Designing a minibinder against a Paenibacillus dehydrogenase E1 component

The target is the E1 component of a dehydrogenase from Paenibacillus, and the sequence used here may be just one domain of it.

Target sequence: MKSLNNAIAGQAVLAGSTSDHDLERMLLIRQYELSVLGLFSSGHVTGTTHTCMGQEYIPVALNPFIEEEDFVISNHRGHGHYIARYGDAQGLLAEVMGKQGAVCNGIGGSQHIRRDRFISTGVQAEGIAVGTGIAWSYKYKQQDNLVFVYIGDGTFGRGCVYESLNFAGIWNLPMVIVVENNGIAISTQQSYSMSGSIEGRVRGFDLDYLCIRSKAVNEIREQTGDAIHRVRKESKPLVIEFITDRVASHSKGDDTRSADELERVRENYWYNQMKASDEARVEKLEEAVRNQMQTLQELVIHREGAKWVDYEKRKNK

The starting binder is a 65-residue miniprotein with three helices: MDEEMLEELMRAVDRADRSGDPEDRREFERLMEKFARRMGPSRVVLILFVLGYLYEFGNFLIFLR

Co-folded model of the target and the binder:
């Protein structure tokens, strides 16, 4: 017990926050994004992708609060939201590559996913408006379900978002709106497009609000669990703002951040912090995940194209 | 609040969606216009709201011509 206390004290931030199961899921999301970026470089994938790297912990932390019959509305950075819920990296990889076993049979690409009670779209602000309708259907039909909506800070200034927040508040919709705010890591950039704060706007609609700065999965669950449970029990909408980071995409070169800003983002990335705290643990789990993803990539890359999608389109027209 | 007006609108949505009847669709559109004038949302956002409401269980007959 004596030397264990010293080791525990040295790992307090990471040891108290993330189980191996949760860390494995975060590493799976990260490795999926790396695999897709590699496929773009090698020419196996065309189109546009937006990675969720830096934000993997958010959907992993929230997943225990999302029941099977709850609805999730994701966005153009939705790979992590999908994998956290379903674990299905293989189907998502096949989708991006247009191969058999694809989630949407190859028509969704990297930005459009539909499965059961999960949708994502590259069309930004309109998902929250659709979400208000789904949430009302649950309330009106007396179903004890929630709608979780993931939205970025860059979208939060759109007019349809404010109309949707008003609906949520007026009708007490059973919604959890998750704002993934990665603009604050760039210091002042949010002020160019949005007057005031996200909190100020949310409170202006008389909605419940939480701000989460932690990347520690169990700490996030402790901070959010009761509030989410109250949404389900009381049908009172909640906005959770995560102050988070976006790690640069390697495939399209659309990152305009300075070298100093990118260095701060890398230093704050949960992956780099976890490795610094317990390198052996991360390397062991990462090796397993990397081997899994490499096997999946090799399997999928040699599959036939997702032909039933073309058949279904002809048949249903 | 205005929950009663919303419930009236959504009952009209359900009728039009179930029947596909032009008269039910016109009544839905009348109530939607009345609702929009009172509450102030754009027609586009109301349409997206209705699409979400019907997403899992709707027939989508309300959107036939």
């Amino acid at each position: 017990m004596k030397s264990l206390n010293n080791a525990i004290a040295g790992q307090a931030v990471l040891a108290g926050s993330t189980s191996d199961h949760d860390l494995e899921r975060m590493l799976l999301i990260r490795q999926y994004e790396l695999s897709v970026l590699g496929l773009f470089s090698s020419g196996h994938v065309t189109g546009t992708t937006h990675t969720c790297m830096g934000q993997e912990y958010i959907p992993v932390a929230l997943n225990p609060f999302i029941e099977e019959e709850d609805f999730v509305i994701s966005n153009h950075r939705g790979h992590g939201h999908y994998i956290a819920r379903y674990g299905d990296a293989q189907g998502l990889l096949a989708e991006v590559m247009g191969k058999q076993g694809a989630v949407c049979n190859g028509i969704g690409g990297s930005q459009h996913i539909r499965r059961d009670r999960f949708i994502s779209t590259g069309v930004q602000a309109e998902g929250i408006a659709v979400g208000t309708g789904i949430a009302w259907s649950y309330k009106y039909k007396q179903q004890d379900n929630l709608v979780f909506v993931y939205i970025g800070d860059g979208t939060f200034g759109r007019g349809c978002v404010y109309e949707s927040l008003n609906f949520a508040g007026i009708w007490n919709l059973p919604m959890v709106i998750v704002v993934e705010n990665n603009g604050i890591a760039i210091s002042t950039q949010q002020s160019y497009s949005m007057s005031g704060s996200i909190e100020g706007r949310v409170r202006g609609f008389d909605l419940d609000y939480l701000c989460i700065r932690s990347k520690a999965v169990n700490e996030i669950r402790e901070q959010t669990g009761d509030a989410i449970h109250r949404v389900r029990k009381e049908s009172k909408p909640l906005v959770i703002e995560f102050i988070t980071d976006r790690v640069a995409s390697h495939s399209k070169g659309d990152d305009t951040r300075s070298a100093d800003e990118l260095e701060r983002v890398r230093e704050n990335y949960w992956y780099n912090q976890m490795k610094a705290s317990d390198e052996a643990r991360v390397e062991k789990l990462e090796e397993a995940v990397r081997n899994q993803m490499q096997t999946l990539q090799e399997l999928v890359i040699h599959r036939e194209g997702a032909k039933w999608v073309d058949y279904e389109k002809r048949k249903n027209k | 609040m205005d929950e009663e007006m919303l419930e009236e609108l959504m009952r009209a949505v359900d009728r039009a969606d179930r029947s596909g009847d032009p008269e039910d669709r016109r009544e839905f559109e009348r109530l939607m216009e009345k609702f929009a004038r009172r509450m102030g949302p754009s027609r586009v956002v109301l349409i997206l709201f209705v699409l979400g409401y019907l997403y899992e269980f709707g027939n989508f007959l309300i959107f036939l011509r």

The site is mostly helical, running from Glu126 to Lys141 and from Glu163 to Trp171 of the target, with Phe71 and Arg114 on strands and Arg117 and Gln143 in loops. Throughout, residues numbered up to 65 belong to the binder and higher ones to the target. All structures and binding changes described here are a computer model's predictions, not experimental observations. Each design is built on, and compared with, the best one so far, which we call the baseline.

If we introduce L48D, the prediction is steady binding. Leu48, on the binder's third helix, rests against the target's Glu126, Ala129 and Val130. Aspartate keeps the alanine and valine contacts but brings a negative charge close to Glu126. That ought to be unfavorable, yet the position seems to tolerate it. The baseline keeps its leucine.

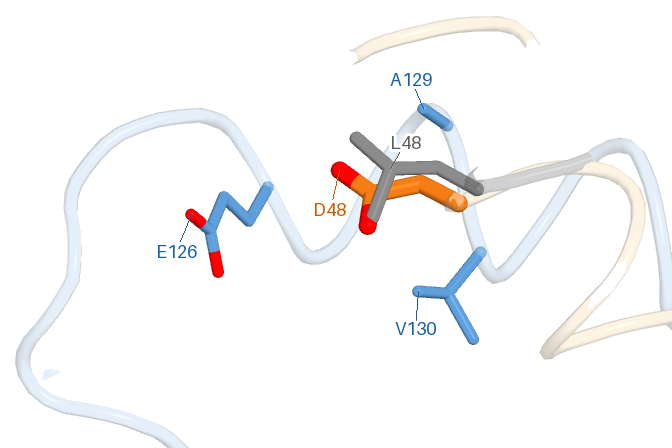
L48D beside the target's Glu126, Ala129 and Val130, with the old side chain in gray, the new one in orange and target residues in blue. Only one of the repeated predictions is pictured each time, with dashes for its possible hydrogen bonds; only those that persist from model to model count as bonds in the text.

In the L46M variant, predicted recognition of the target is about equal to the baseline's. Leu46, also on the third helix, has no lasting contact with the target, whereas the longer, flexible methionine reaches Phe167. The extra contact brings no clear benefit and is not kept.

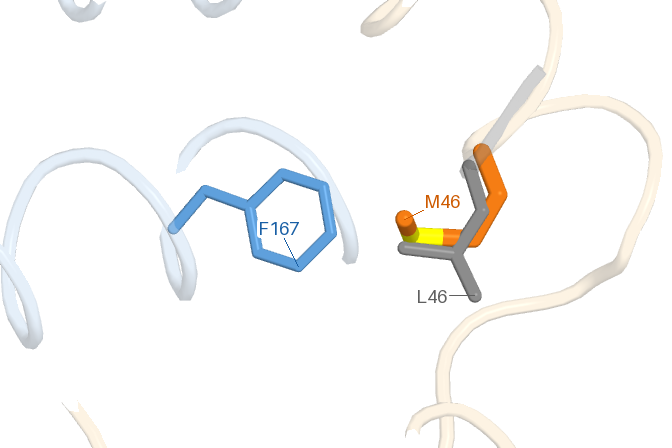
L46M with the target's Phe167.

Engineered into the baseline together, L46R, L48V, F49M and E56A greatly loosen predicted binding. The model cannot place this binder reliably, so its new contacts are unknown. In the baseline, Phe49 lies across the target's Thr132, Gly133, Trp136, Phe167 and Trp171, and Glu56, in the loop after the third helix, forms a salt bridge with Arg117. Both change at once, along with positions 46 and 48, so no single substitution can be blamed.

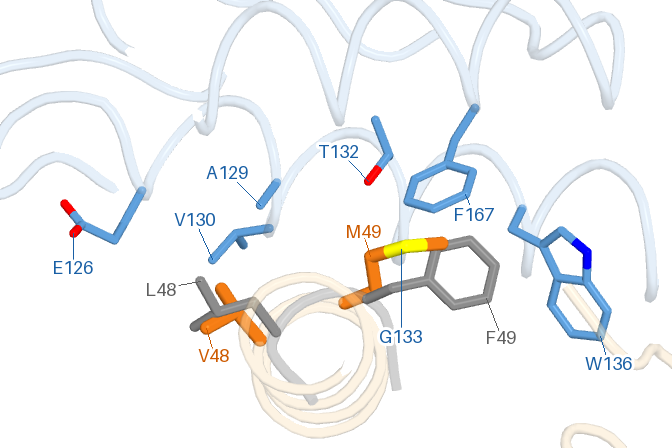
F49M and L48V with target residues including Glu126, Val130, Trp136 and Phe167.

Following L6P, L48V, Y53Q and Y55F, the complex is predicted to be less stable, and its arrangement is uncertain. Leu6 normally presses on the target's Trp136 and Trp171 from the first helix, which proline could distort. On the third helix, Tyr53 covers Gly133, Trp136, Ser137 and Tyr140, while Tyr55 meets Phe71 and Arg114. A disturbed helix or the loss of the ring at 53 could explain the drop, but neither is tested alone.

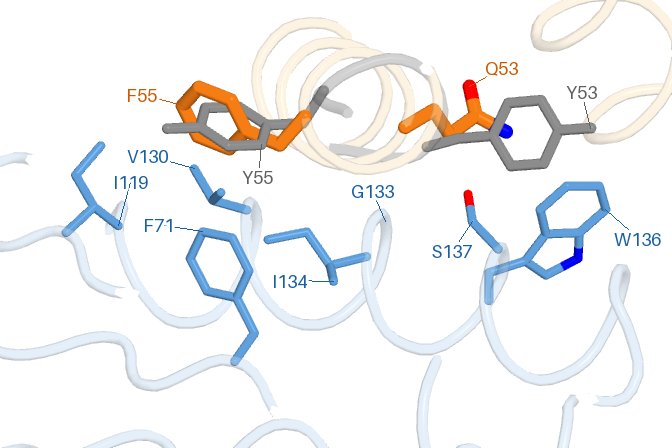
Y53Q and Y55F with target residues including Phe71, Ile134, Trp136 and Ser137.

With V45A, F49L, Y55N and E56G in place, predicted binding falls sharply, and no dependable binding mode emerges. Val45, on the third helix, had touched the target's Cys160, Glu163 and Phe167. Every substitution here shrinks a side chain that contacts the target, so the combined loss of packing is a plausible cause.

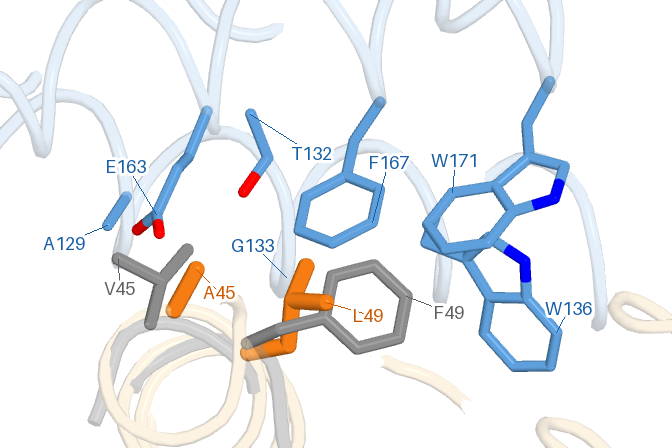
F49L and V45A with target residues including Thr132, Trp136, Glu163 and Phe167.

If we introduce R11F, L46F, L48M and E56D, we can expect looser binding, though the model is unsure where the binder sits. Arg11, on the first helix, only grazes the target's Tyr140, and Leu46 has no regular partner. The other changes reshape the side chain facing Val130 and shorten the acid paired with Arg117. The old contacts do not single out a cause.

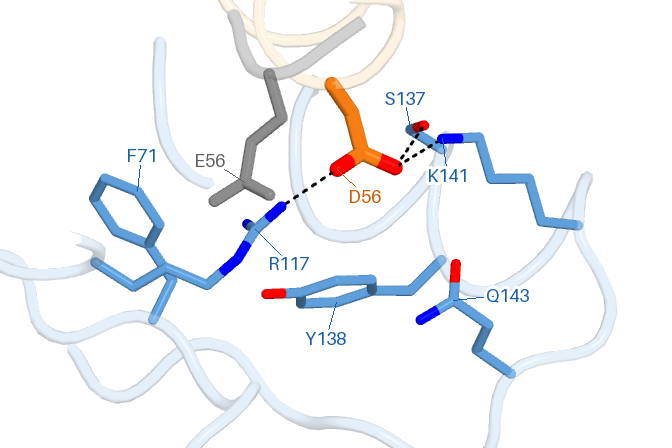
E56D with target residues including Arg117, Tyr138 and Lys141.

In the variant carrying M1F, E7A, F49Y and E56F, predicted recognition is far poorer than the baseline's, and the binder's position is again in doubt. Met1 has no stable contact, but the first helix's Glu7 leans on the target's Trp136 and Tyr140, and alanine has less reach. Tyrosine at 49 adds a hydroxyl in largely nonpolar surroundings, and phenylalanine at 56 cannot form a salt bridge. Their effects cannot be separated, and the starting design remains the baseline.

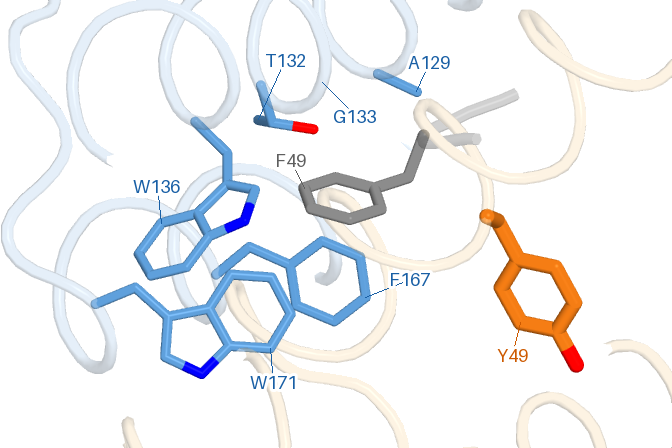
F49Y, laid onto the earlier design's pose, with target residues including Thr132, Trp136, Phe167 and Trp171.

Engineered into the baseline, V45F tightens predicted binding. Valine touched the target's Cys160, Glu163 and Phe167. Phenylalanine gives up Cys160 but adds Ala129, Thr132 and Ser164, spanning both helical stretches of the site. The ring probably fills space that valine left empty. Elsewhere, Phe49 loses touch with Phe167, Tyr53 with Gly133 and Phe57 with Lys141, yet the balance is favorable. This design becomes the baseline.

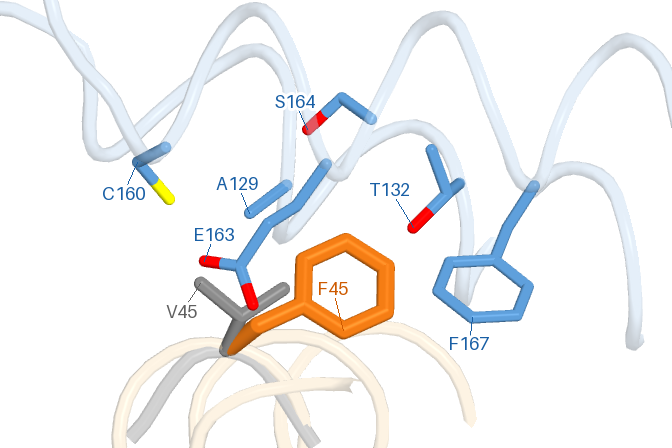
V45F with the target's Ala129, Thr132, Cys160, Glu163, Ser164 and Phe167.

Following Y55F, the modelled complex is about as stable as before. Removing the hydroxyl costs the hydrogen bond to the target's Arg114, but the ring stays against Phe71 and Arg114 and also meets Ile119. Nearby, Glu56 picks up Tyr138 and Phe57 regains Lys141. The hydrogen bond appears dispensable, although with no gain the baseline keeps Tyr55.

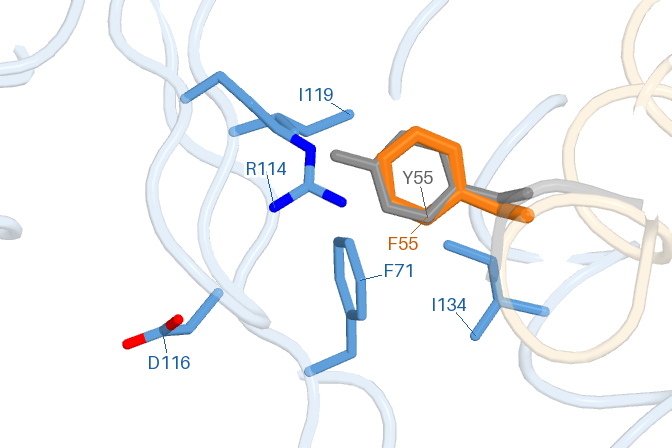
Y55F with target residues including Phe71, Arg114 and Ile119.

With D2R, V44R, F49M and E56P in place, predicted binding rises. Positions 2 and 44 had no persistent contacts. Now Arg2, near the N-terminus, touches the target's Ile170, and Arg44, on the third helix, forms a salt bridge with Glu126. Met49 keeps Thr132, Gly133 and Trp171 but lets go of Trp136. Pro56 trades the salt bridge to Arg117 for a backbone hydrogen bond to the same residue, and nestles against Ile134 and Tyr138. In addition, Glu3 and Glu7 gain contact with Trp136, and Glu3 pairs with Lys139.

Better charge matching and a snugger loop may both help, but the credit belongs to the group, and all four substitutions enter the baseline. F49M was also part of an earlier design that fared badly, which shows how little a combined result says about any one member.

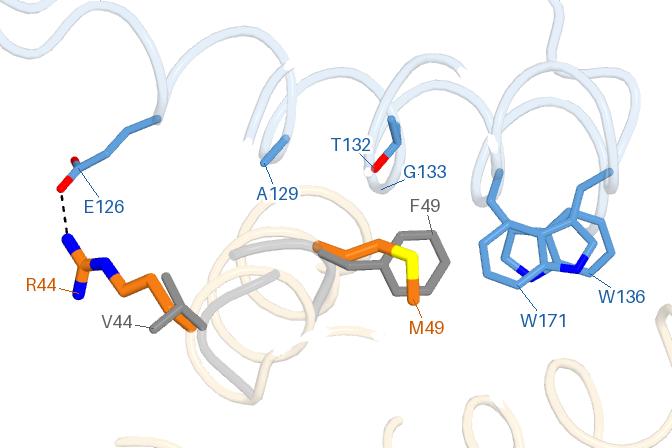
F49M and V44R with target residues including Glu126, Thr132, Trp136 and Trp171.

If we introduce L48V and G52I, the model predicts much looser binding and cannot settle on a placement. Gly52, on the third helix, sits close enough to the target's Ile134 for a hydrogen bond between their backbones, so a bulky isoleucine may simply not fit. Valine at 48 may also contribute, since it suits helices less well than leucine and every design containing it has lost ground, though never as the only change.

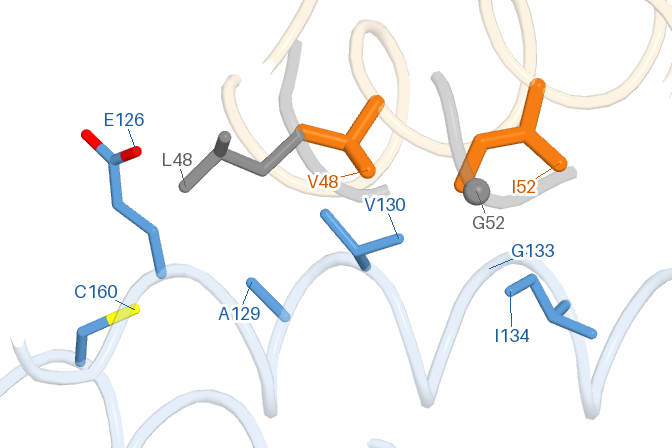
L48V and G52I with target residues including Ala129, Val130, Gly133 and Ile134.

In the F45Y variant, predicted recognition matches the baseline's. Tyrosine keeps the ring against the target's Ala129, Glu163, Ser164 and Phe167, and replaces the packing on Thr132 with a hydrogen bond. The ring seems to be what matters, perhaps because the new bond only repays the cost of taking a hydroxyl out of water. Phe45 stays.

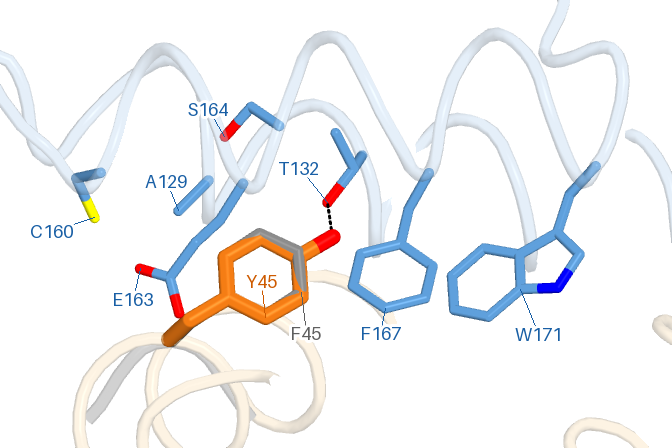
F45Y with target residues including Ala129, Thr132, Glu163 and Phe167.

Engineered into the baseline, L48Y preserves predicted binding. The larger tyrosine touches the same Glu126, Ala129 and Val130 of the target that leucine does. Together with the aspartate result, this suggests a position with room for quite different side chains but little to gain from them. Leucine is retained.

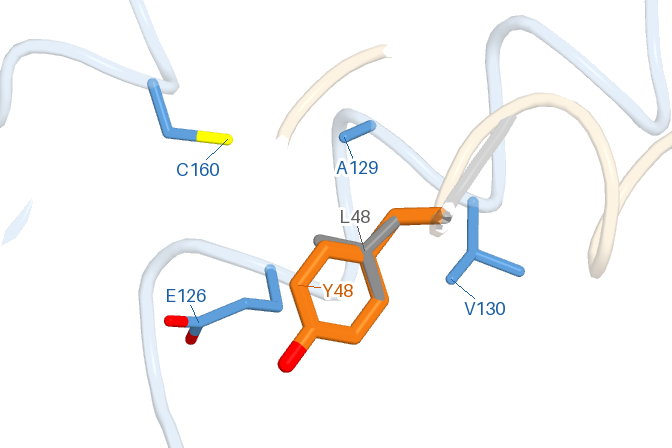
L48Y with the target's Glu126, Ala129, Val130 and Cys160.

Following M10F and Y55L, the complex is predicted to be more stable. On the first helix, Met10 by now only brushes the target's Trp136, and phenylalanine packs properly against it. Leu55 drops tyrosine's contacts with Arg114 and Ile119, hydrogen bond included, but keeps Phe71 and adds Ile134. Met49 also regains Trp136, while Arg2 leaves Ile170. Better nonpolar packing is the likely explanation, though neither substitution is tested alone. Both join the baseline.

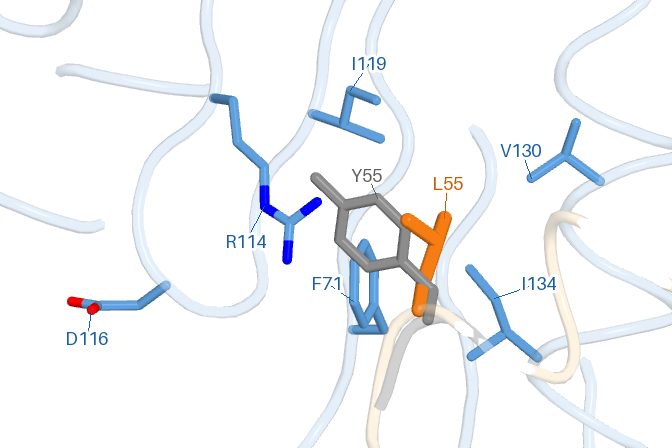
Y55L with target residues including Phe71, Arg114, Ile119 and Ile134.

With E3Q and Y53K in place, predicted binding falls steeply. Neutral Gln3 loses the salt bridge to the target's Lys139 and shifts from Trp136 to Trp171. Lys53 still touches Gly133 and Trp136 and makes a backbone hydrogen bond to Ser137, but no longer covers Tyr140. Glu7 also loses Trp136, Phe35 on the second helix loses Trp171, and the salt bridge from Asp14 to Lys141 disappears. Removing an acid and adding a base near the target's lysines probably hurts, as may the missing ring. The design is set aside.

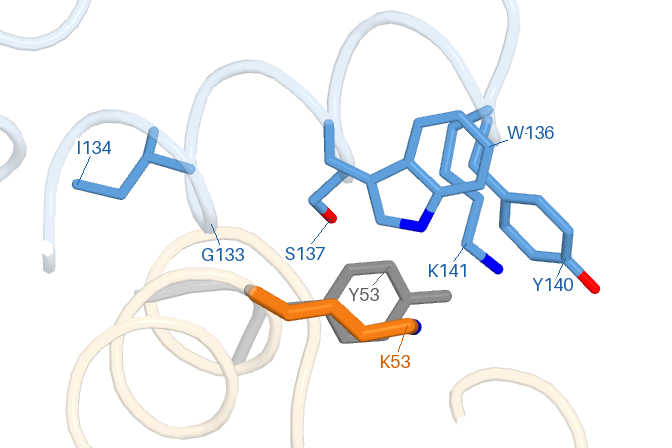
Y53K with target residues including Trp136, Ser137, Tyr140 and Lys141.

If we introduce F10Y and M49I, the predicted result is far looser binding. Tyr10 keeps the target's Trp136 and adds Tyr140. Ile49 holds Thr132 and Trp136 and gains Ala129, but loses Gly133 and Trp171. Around them, Leu9, Phe35 and the backbone of Tyr53 find new contacts, while Glu7 leaves Trp136 and Tyr140 and Phe45 leaves Thr132. Isoleucine, branched close to the backbone, may fit worse than methionine or phenylalanine, but this mix of gains and losses does not clearly explain so large a drop. Neither substitution is kept.

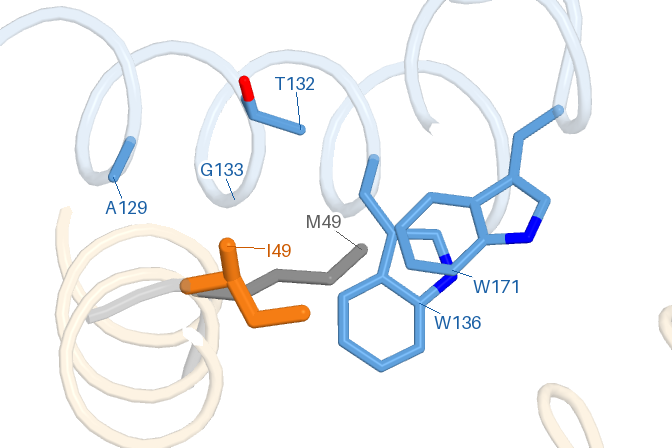
M49I with the target's Ala129, Thr132, Gly133, Trp136 and Trp171.

In the L55F variant, predicted recognition is level with the baseline's. Phenylalanine keeps leucine's contacts with the target's Phe71 and Ile134 and extends to Ile119 and Val130. Touching more of this nonpolar patch brings no clear advantage, so Leu55 remains.

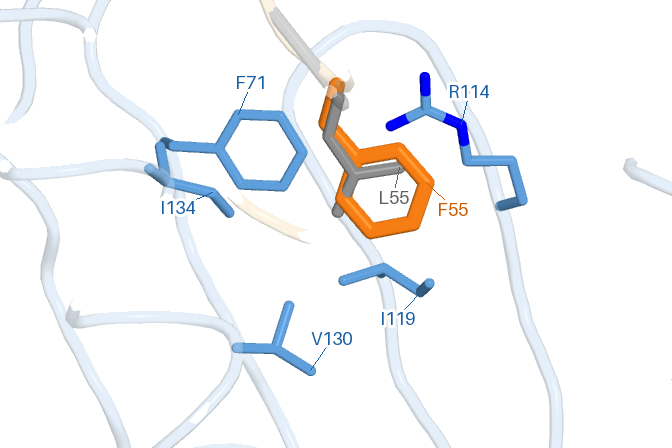
L55F with target residues including Phe71, Ile119, Val130 and Ile134.

The best design overall therefore carries D2R, M10F, V44R, V45F, F49M, Y55L and E56P. It is predicted to bind far better than the starting design, and the model is confident of its interface.

Final sequence: MREEMLEELFRAVDRADRSGDPEDRREFERLMEKFARRMGPSRRFLILMVLGYLLPFGNFLIFLR

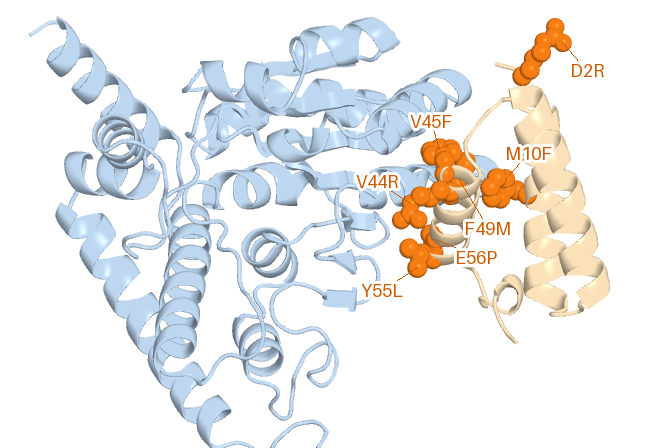
The whole final complex, with the target in pale blue, the binder in pale orange and the side chains that differ from the start as orange spheres.

The predictions favor a binder that lays its third helix along the target's helices with well-fitted, mostly nonpolar side chains. The clearest preference is an aromatic ring at binder position 45, phenylalanine or tyrosine, between the target's Thr132 and Phe167. Methionine or phenylalanine suits position 49, beside Trp136 and Trp171, and the best design surrounds those tryptophans further with Leu6, Phe10, Phe35 and Tyr53. Leucine or phenylalanine serves at 55 against Phe71, with no need for a hydrogen bond to Arg114, and proline fits at 56 against Ile134 and Tyr138. Around this core, the favored design matches charges, pairing Glu3 with Lys139, Asp14 with Lys141 and Arg44 with Glu126, while Ser42 hydrogen bonds to Glu163.

Extra bulk at 46, 48 or 55 offers little predicted gain by itself. The changes to avoid are less certain, because each came with others. They include a bulky residue in place of Gly52, valine at 48, isoleucine at 49, proline at 6, losing the ring at 53, and shifting the binder toward positive charge where it faces the target's Lys139 and Lys141.